# Reading the interface of a minibinder and a clostridial dehydratase

A histidine sat in a surface loop of the target, a polar ring between an isoleucine and a phenylalanine. Nearby lay a largely hydrophobic helix and a lysine-rich strand. The target was beta-hydroxyacyl-ACP dehydratase from Clostridia, and its designed partner was an 88-residue minibinder. Every structure and binding outcome here was a computational prediction from a model, not a measured result.

Target sequence: MSFIMVDRVCEVNASSIKTIKLLSIAEPVYEIHFPFFPVLPAVLLLENVKQSIDLFMKKNGEEGKVYFFNGIKKLKVYKALFPGDAIITEVSLTRKVDDYYLFDANIYNNEMIAAKLKEVKVVVGKENCIWEKELQSQD

Starting binder: SRADLILAMNNDNGILELEMKRKGNKLVFTHTFTVEEIDDEAKEVVDEFIEVLLVLHKIPFGGVPTAKVEYKPNNKVIITITFSPPPR

Folding the sequences together gives this model.
């Protein structure tokens, strides 16, 4: 099951991207999360940010690089989000070095903060090795 | 109630913290939240939540998920989901 968590890019530049996602009762996740009480699972906010970063990489000409998501420091959720809500996600590039990028993200609903992600780490120039050894040898 | 528990697990009454880290050859997700009371109803809803989390987290990474729940003082609940490499 794949989830589309970005509807449109609103703005993009060399250091940031802003996206919008409209949450719809038609999305299949609400059949299980939860019957008769649909609420957006917090893990899909992480997916929203990951997809926003993928679009950032594409729009900045970096889609040809091999990269993968290697973790986050924290996702903090300030309010529940429901079908019928819109979320605006602002992702900022905070560090760019040869072998990794760091991003922070703020997610808004009705101009109020709904979630923050800190230090989303993207490893660059290397295939996804989540199931392979030696990630820790590459400070 | 069930609705109150669902909102608590999705942070309508405070802060839900989710951490994703690689630890060796495993991915670890930690969900931390507080409920009004840890009773049999709350534990049943938490078990339902765990089943949904295992489905939702599997999609981006694959692997073999396992879950652990801890019920802590002050009505704090910690759910840890660990993904291990798929068997060969």
């Amino acid at each position: 099951m794949s989830f589309i968590m970005v509807d449109r890019v609103c703005e993009v530049n060399a250091s940031s991207i802003k996206t919008i996602k409209l949450l719809s009762i038609a999305e299949p996740v609400y059949e299980i999360h939860f019957p008769f009480f649909p609420v957006l699972p917090a893990v899909l906010l992480l997916e929203n940010v990951k997809q926003s970063i993928d679009l950032f990489m594409k729009k900045n000409g970096e889609e040809g690089k091999v990269y993968f998501f290697n973790g986050i420091k924290k996702l903090k959720v300030y309010k529940a989000l429901f079908p019928g809500d819109a979320i605006i996600t602002e992702v900022s590039l905070t560090r760019k070095v040869d072998d990794y990028y760091l991003f922070d993200a703020n997610i808004y609903n009705n101009e109020m903060i709904a979630a923050k992600l800190k230090e989303v780490k993207v490893v660059v120039g290397k295939e996804n090795c989540i199931w392979e050894k030696e990630l820790q040898s590459q400070d | 109630s069930r609705a109150d528990l669902i909102l608590a697990m999705n942070n309508d009454n405070g802060i839900l913290e989710l951490e994703m880290k690689r630890k060796g050859n495993k991915l670890v997700f930690t969900h931390t939240f507080t409920v009004e009371e840890i009773d049999d109803e709350a534990k049943e809803v938490v078990d339902e939540f765990i089943e949904v989390l295992l489905v939702l987290h599997k999609i981006p990474f694959g692997g073999v998920p396992t879950a652990k729940v801890e019920y802590k003082p002050n009505n704090k609940v910690i759910i840890t989901i660990t993904f291990s490499p798929p068997p060969r």

At the start, the binder's first helix rested on the target's Phe34, Phe37 and Phe82. The following loop and first strand formed backbone hydrogen bonds with target Val77, Leu75 and Ile72. The second helix covered the target's Phe3, Ile32, Val43 and that histidine, His33.

Each step modified the current lead, the best design up to that point. Swapped residues always belong to the binder.

## 1. Positions 11 and 49

Glycine went in place of Asn11, and glutamate in place of Phe49. The modelled interface improved greatly, and both swaps were kept.

In the loop, Asn11 had hydrogen-bonded to the backbone of target Val77, whereas Gly11 bonded backbone to backbone with Lys79. On the second helix, position 49 traded packing against target Phe34 for a hydrogen bond to His33, which binder Asn10 now also engaged. Glycine's flexibility and a polar partner for histidine were both plausible benefits, but their shares could not be separated.

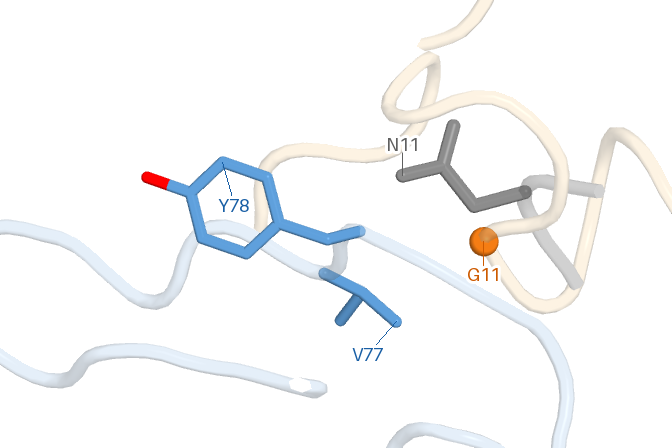
Glycine (orange) in place of Asn11 (gray), with target Val77 and Tyr78 in blue. The close-ups each come from a single predicted structure, whose polar contacts are dashed; the text follows the consensus of the predictions, so the two can differ.

## 2. Positions 18 and 29

Isoleucine in place of Leu18, with alanine in place of Phe29, gave a better predicted binder, which became the current lead.

On the first strand, Ile18 kept the backbone bond and packing with target Leu75 but no longer reached Val43. On the second, Ala29 gave up the ring's contact with target Leu46. These local losses did not explain the gain.

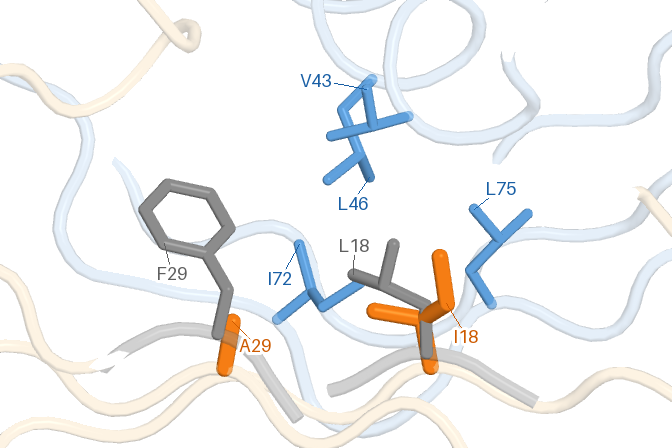
Isoleucine in place of Leu18 and alanine in place of Phe29, near target Val43, Leu46 and Leu75.

## 3. Positions 17 and 27

With aspartate in place of Glu17 and alanine in place of Leu27, predicted binding was about the same, and the current lead stood.

The shorter acid preserved a salt bridge to target Lys76, while its packing shifted to Lys74. Ala27, on the second strand, lost touch with target Ile130. Either acid seemed to suit these lysines.

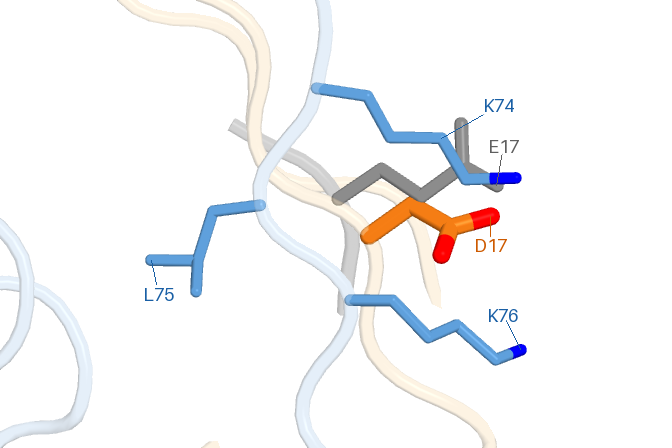
Aspartate in place of Glu17, beside target Lys74, Leu75 and Lys76.

## 4. Positions 55 and 56

This step put leucine in place of Val55 and tyrosine in place of Leu56. The calculation showed no clear preference, so neither was retained.

Both sat on the second helix. Leu55 only grazed target Ile32, against which valine had rested. Tyr56 still met target Phe3 but exchanged Pro41 for Val29 and Leu44. This hydrophobic patch apparently accepted extra bulk without rewarding it.

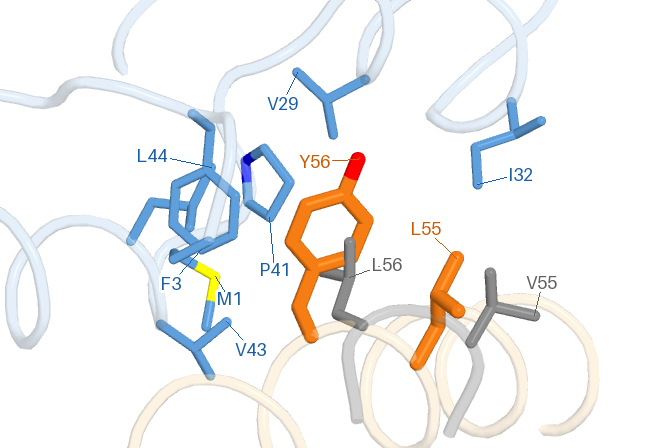
Tyrosine in place of Leu56 and leucine in place of Val55, among target Phe3, Val29, Ile32 and Leu44.

## 5. Position 20

Phenylalanine in place of Met20 was disfavored by the calculation and was dropped.

Methionine had lain against target Gly71, with a backbone bond to Ile72. Phenylalanine leaned on Ile72 and bonded to Lys73 instead, while binder Leu53 lost target Val43. The rigid ring may have pushed the paired strands out of their preferred alignment.

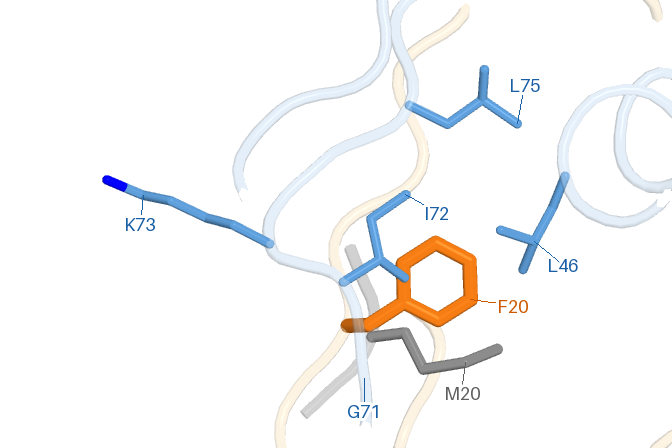
Phenylalanine in place of Met20, near target Gly71, Ile72 and Lys73.

## 6. Position 20

Leucine in place of Met20 left the modelled interface about as good as before, and methionine stayed.

Leucine reproduced both the packing on target Gly71 and the backbone bond to Ile72. Set beside phenylalanine, this suggested that the site suited a medium-sized, nonaromatic hydrophobic side chain, with no particular need for sulfur.

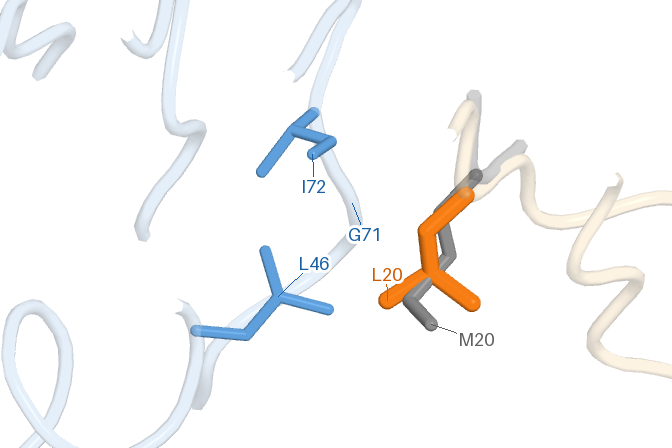
Leucine in place of Met20, near target Leu46, Gly71 and Ile72.

## 7. Positions 6 and 15

Methionine went in place of Ile6, and leucine in place of Ile15. By the model, the variant was about equally likely to bind, and it was set aside.

On the first helix, Met6 covered target Phe34 and Phe37 as isoleucine had. Loop position 15 still only brushed target Val77. Contacts added elsewhere, including binder Met20 against target Leu46, brought no evident advantage.

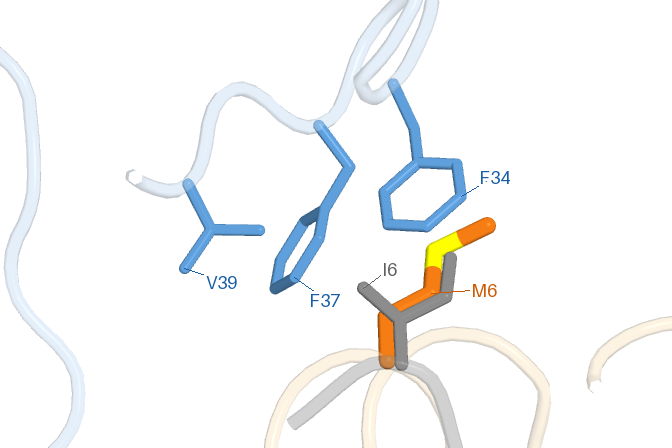
Methionine in place of Ile6, beside target Phe34, Phe37 and Val39.

## 8. Position 61

Methionine in place of Phe61 made little difference to predicted binding, leaving the current lead unchanged.

From the second helix, the ring had touched target Leu46 and Phe69. Methionine reached Ile130 instead, while binder Met20 took up contact with Leu46. One set of hydrophobic contacts may simply have compensated for another.

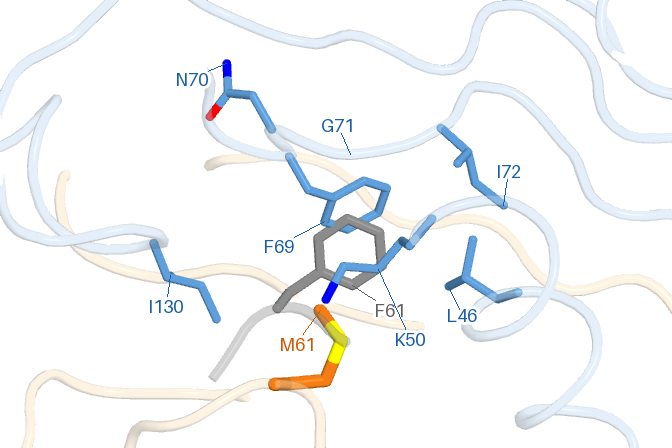
Methionine in place of Phe61, with target Leu46, Phe69 and Ile130.

## 9. Positions 20 and 49

Leucine in place of Met20 was combined with arginine in place of Glu49. The variant was expected to be a much weaker binder and was discarded.

Leu20 again kept methionine's contacts, and since it had been neutral alone, suspicion fell on arginine. Yet Arg49 still hydrogen-bonded to target His33, so the contacts did not explain the drop. The reversed charge or greater length may have been unsuitable there.

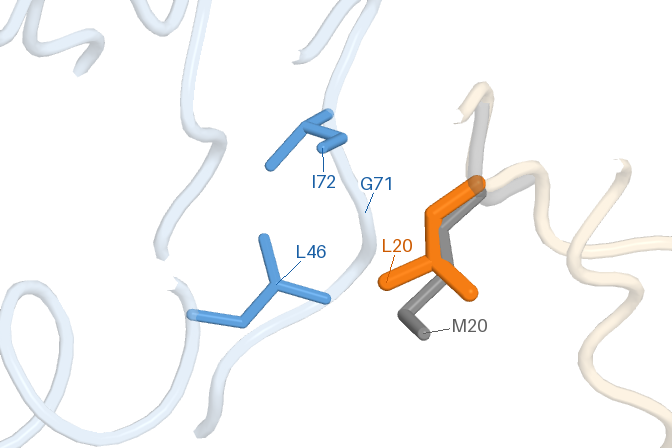
Leucine in place of Met20, with target Leu46, Gly71 and Ile72.

## 10. Positions 11 and 56

With tyrosine in place of Gly11 and alanine in place of Leu56, the modelled interface deteriorated sharply. Neither swap was kept.

Tyr11 spread over target Val39, Val77, Lys79 and Ala80 and bonded to Leu40, but lost the backbone bond to Lys79. Binder Gly14 also lost its bonds to target Lys76 and Tyr78. Ala56 was too short to reproduce leucine's packing on target Phe3 and Pro41. A distorted loop, a poorly filled patch, or both could have been responsible.

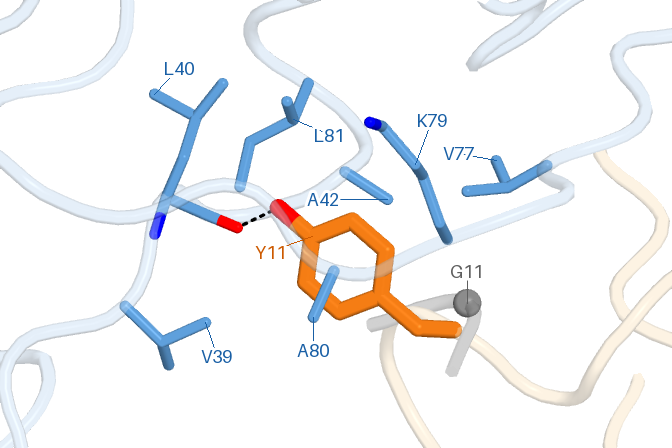
Tyrosine in place of Gly11, among target Val39, Leu40, Val77, Lys79 and Ala80.

## 11. Positions 18 and 26

Asparagine in place of Ile18, with phenylalanine in place of Lys26, produced a far poorer predicted binder, and the current lead stood.

Asn18 retained the backbone bond and packing with target Leu75, though binder Gly14 lost its bond to target Lys76. Position 26, on the second strand, had little target contact in either form. Burying a polar amide against leucine was a plausible cost, although an effect of Phe26 could not be excluded.

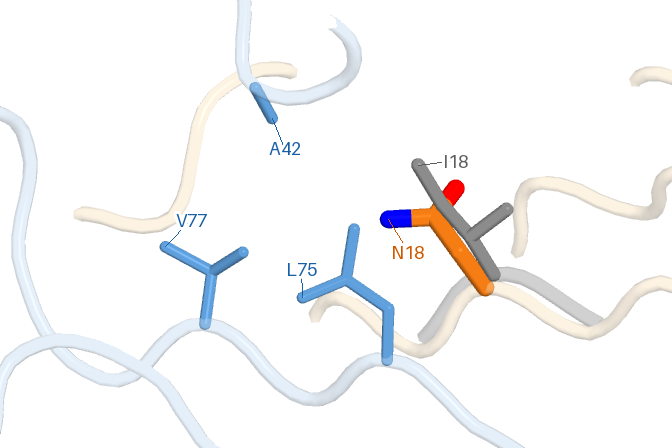
Asparagine in place of Ile18, near target Ala42, Leu75 and Val77.

## 12. Position 12

Glycine in place of Asp12 was favored by the calculation and entered the current lead.

Both residues merely skimmed target Lys79 and Ala80. Binder Gly14 lost its bond to target Tyr78, and binder Met20 gained target Leu46, a contact already seen in neutral steps. The contacts thus offered little explanation. Glycine may have let the loop turn with less strain.

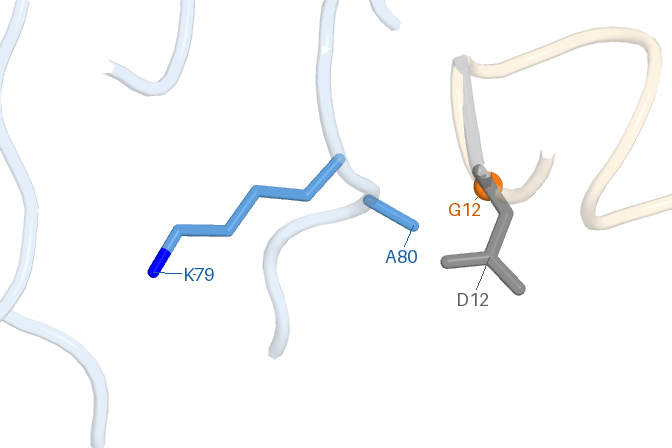
Glycine in place of Asp12, beside target Lys79 and Ala80.

## 13. Positions 11 and 16

Aspartate went in place of Gly11, and lysine in place of Leu16. By the model, this design was much less likely to bind, and it was dropped.

Asp11 bonded to the backbone of target Ala80 but gave up glycine's bond to Lys79. Lys16 kept the contacts with target Val77, bringing a charge beside a hydrophobic residue. Binder Glu17 also lost its salt bridge to target Lys76. Either swap could have unsettled the loop.

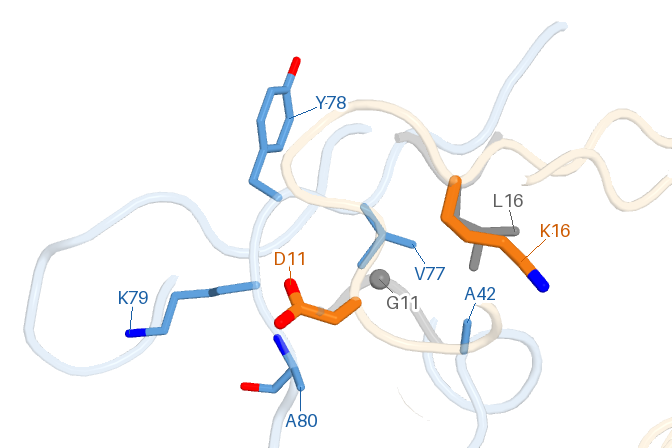
Lysine in place of Leu16 and aspartate in place of Gly11, near target Val77, Lys79 and Ala80.

## 14. Positions 29 and 60

Phenylalanine in place of Ala29 came with leucine in place of Pro60. The result was expected to be a stronger binder, and both were carried forward.

Phe29 regained target Leu46. Where proline had scarcely reached target Lys50, Leu60 nestled against Phe3, Val43, Leu44 and Glu47. Leucine could both fill this patch and steady the second helix, since proline lacks a backbone hydrogen-bond donor. It was never tested alone, however.

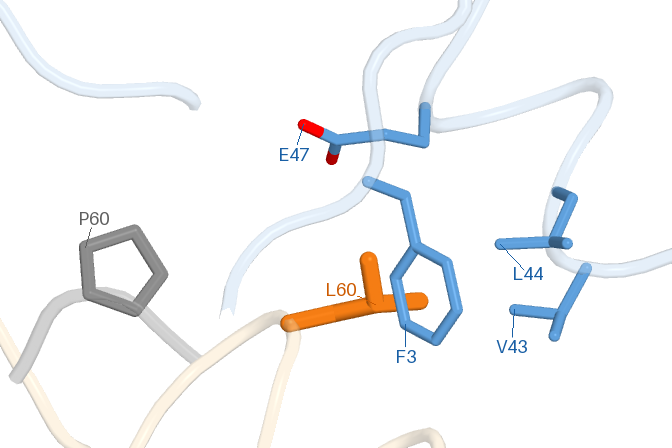
Leucine in place of Pro60, with the old binder laid onto the new pose, beside target Phe3, Val43, Leu44 and Glu47.

## 15. Position 16

With glutamine in place of Leu16, the modelled interface deteriorated, so leucine stayed.

The loop's backbone bond to target Val77 survived, but the packing against that valine disappeared. Binder Arg22 also lost a hydrogen bond to target Asn70. This single swap suggested that backbone pairing here benefited from a hydrophobic side chain alongside it.

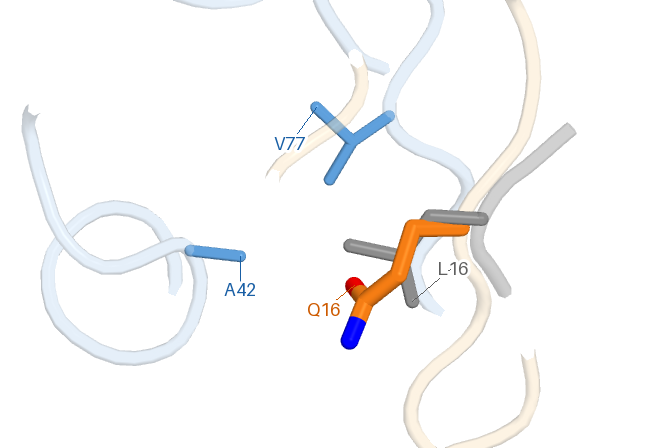
Glutamine in place of Leu16, beside target Ala42 and Val77.

## 16. Positions 10 and 59

Glutamate in place of Asn10, with alanine in place of Ile59, gave a comparable predicted binder and was not adopted.

From the first helix, Glu10 preserved the hydrogen bonds to target His33 and the Ala42 backbone, adding packing on His33 and Val39. Ala59, on the second, kept target Phe3 but lost Met1. The swaps may each have been neutral, or may have offset one another.

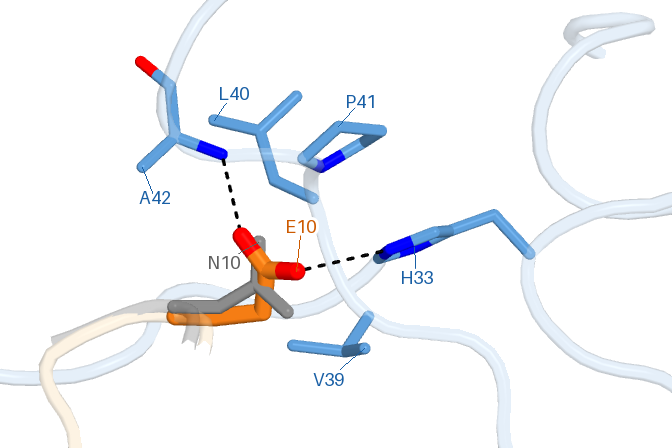
Glutamate in place of Asn10, near target His33, Val39 and Ala42.

## 17. Positions 16 and 21

Asparagine went in place of Leu16, and arginine in place of Lys21. The calculation disfavored the pair, and neither was kept.

Like glutamine, Asn16 held the backbone bond to target Val77 without packing against it. Binder Glu17 lost its salt bridge to target Lys76 as well. Position 21, on the first strand, had hardly any target contact before or after, making the loss of leucine the likelier cause.

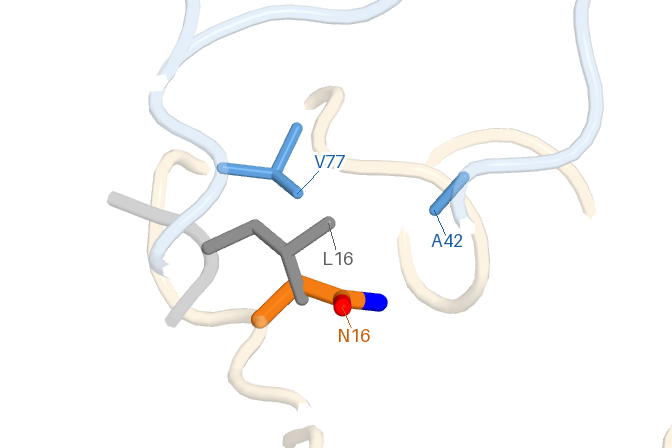
Asparagine in place of Leu16, beside target Ala42 and Val77.

## What this target wanted from a binder

The best design came from step 14 and was a far better predicted binder than the start. It carried Gly11, Gly12, Ile18, Glu49 and Leu60, with Phe29 restored.

Final binder: SRADLILAMNGGNGILEIEMKRKGNKLVFTHTFTVEEIDDEAKEVVDEEIEVLLVLHKILFGGVPTAKVEYKPNNKVIITITFSPPPR

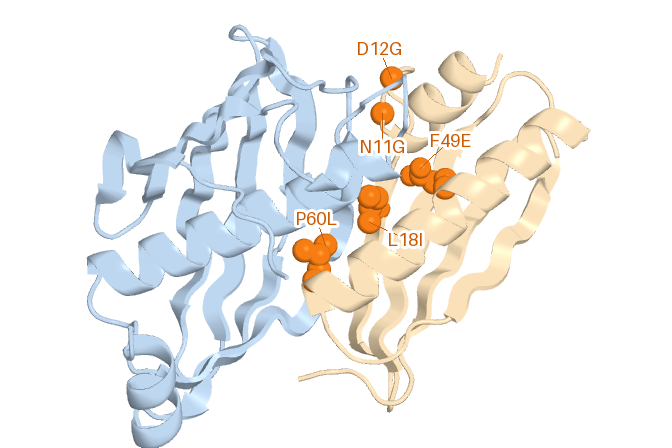
The final complex, with the target pale blue, the binder pale orange and side chains that differ from the start as orange spheres.

The predictions favored backbone pairing along the target strand from Ile72 to Val77, supported by hydrophobic binder side chains: leucine at 16, isoleucine at 18, and methionine or leucine at 20. Either acid at 17 could meet target Lys76. In the preceding loop, they favored glycine at 12 and probably at 11, which was never changed alone.

On the binder's helices, the favored design offered target His33 polar partners in Asn10 and Glu49. Ile6 and Leu7 covered the target's phenylalanine cluster, while Val52, Leu56 and Leu60 spanned the hydrophobic surface from target Ile32 to Phe3 and Leu44.

The predictions argued against a polar residue at binder position 16, phenylalanine at 20 and arginine at 49. Less certainly, because the evidence came only from paired swaps, they also disfavored larger residues at 11, asparagine at 18 and alanine at 56.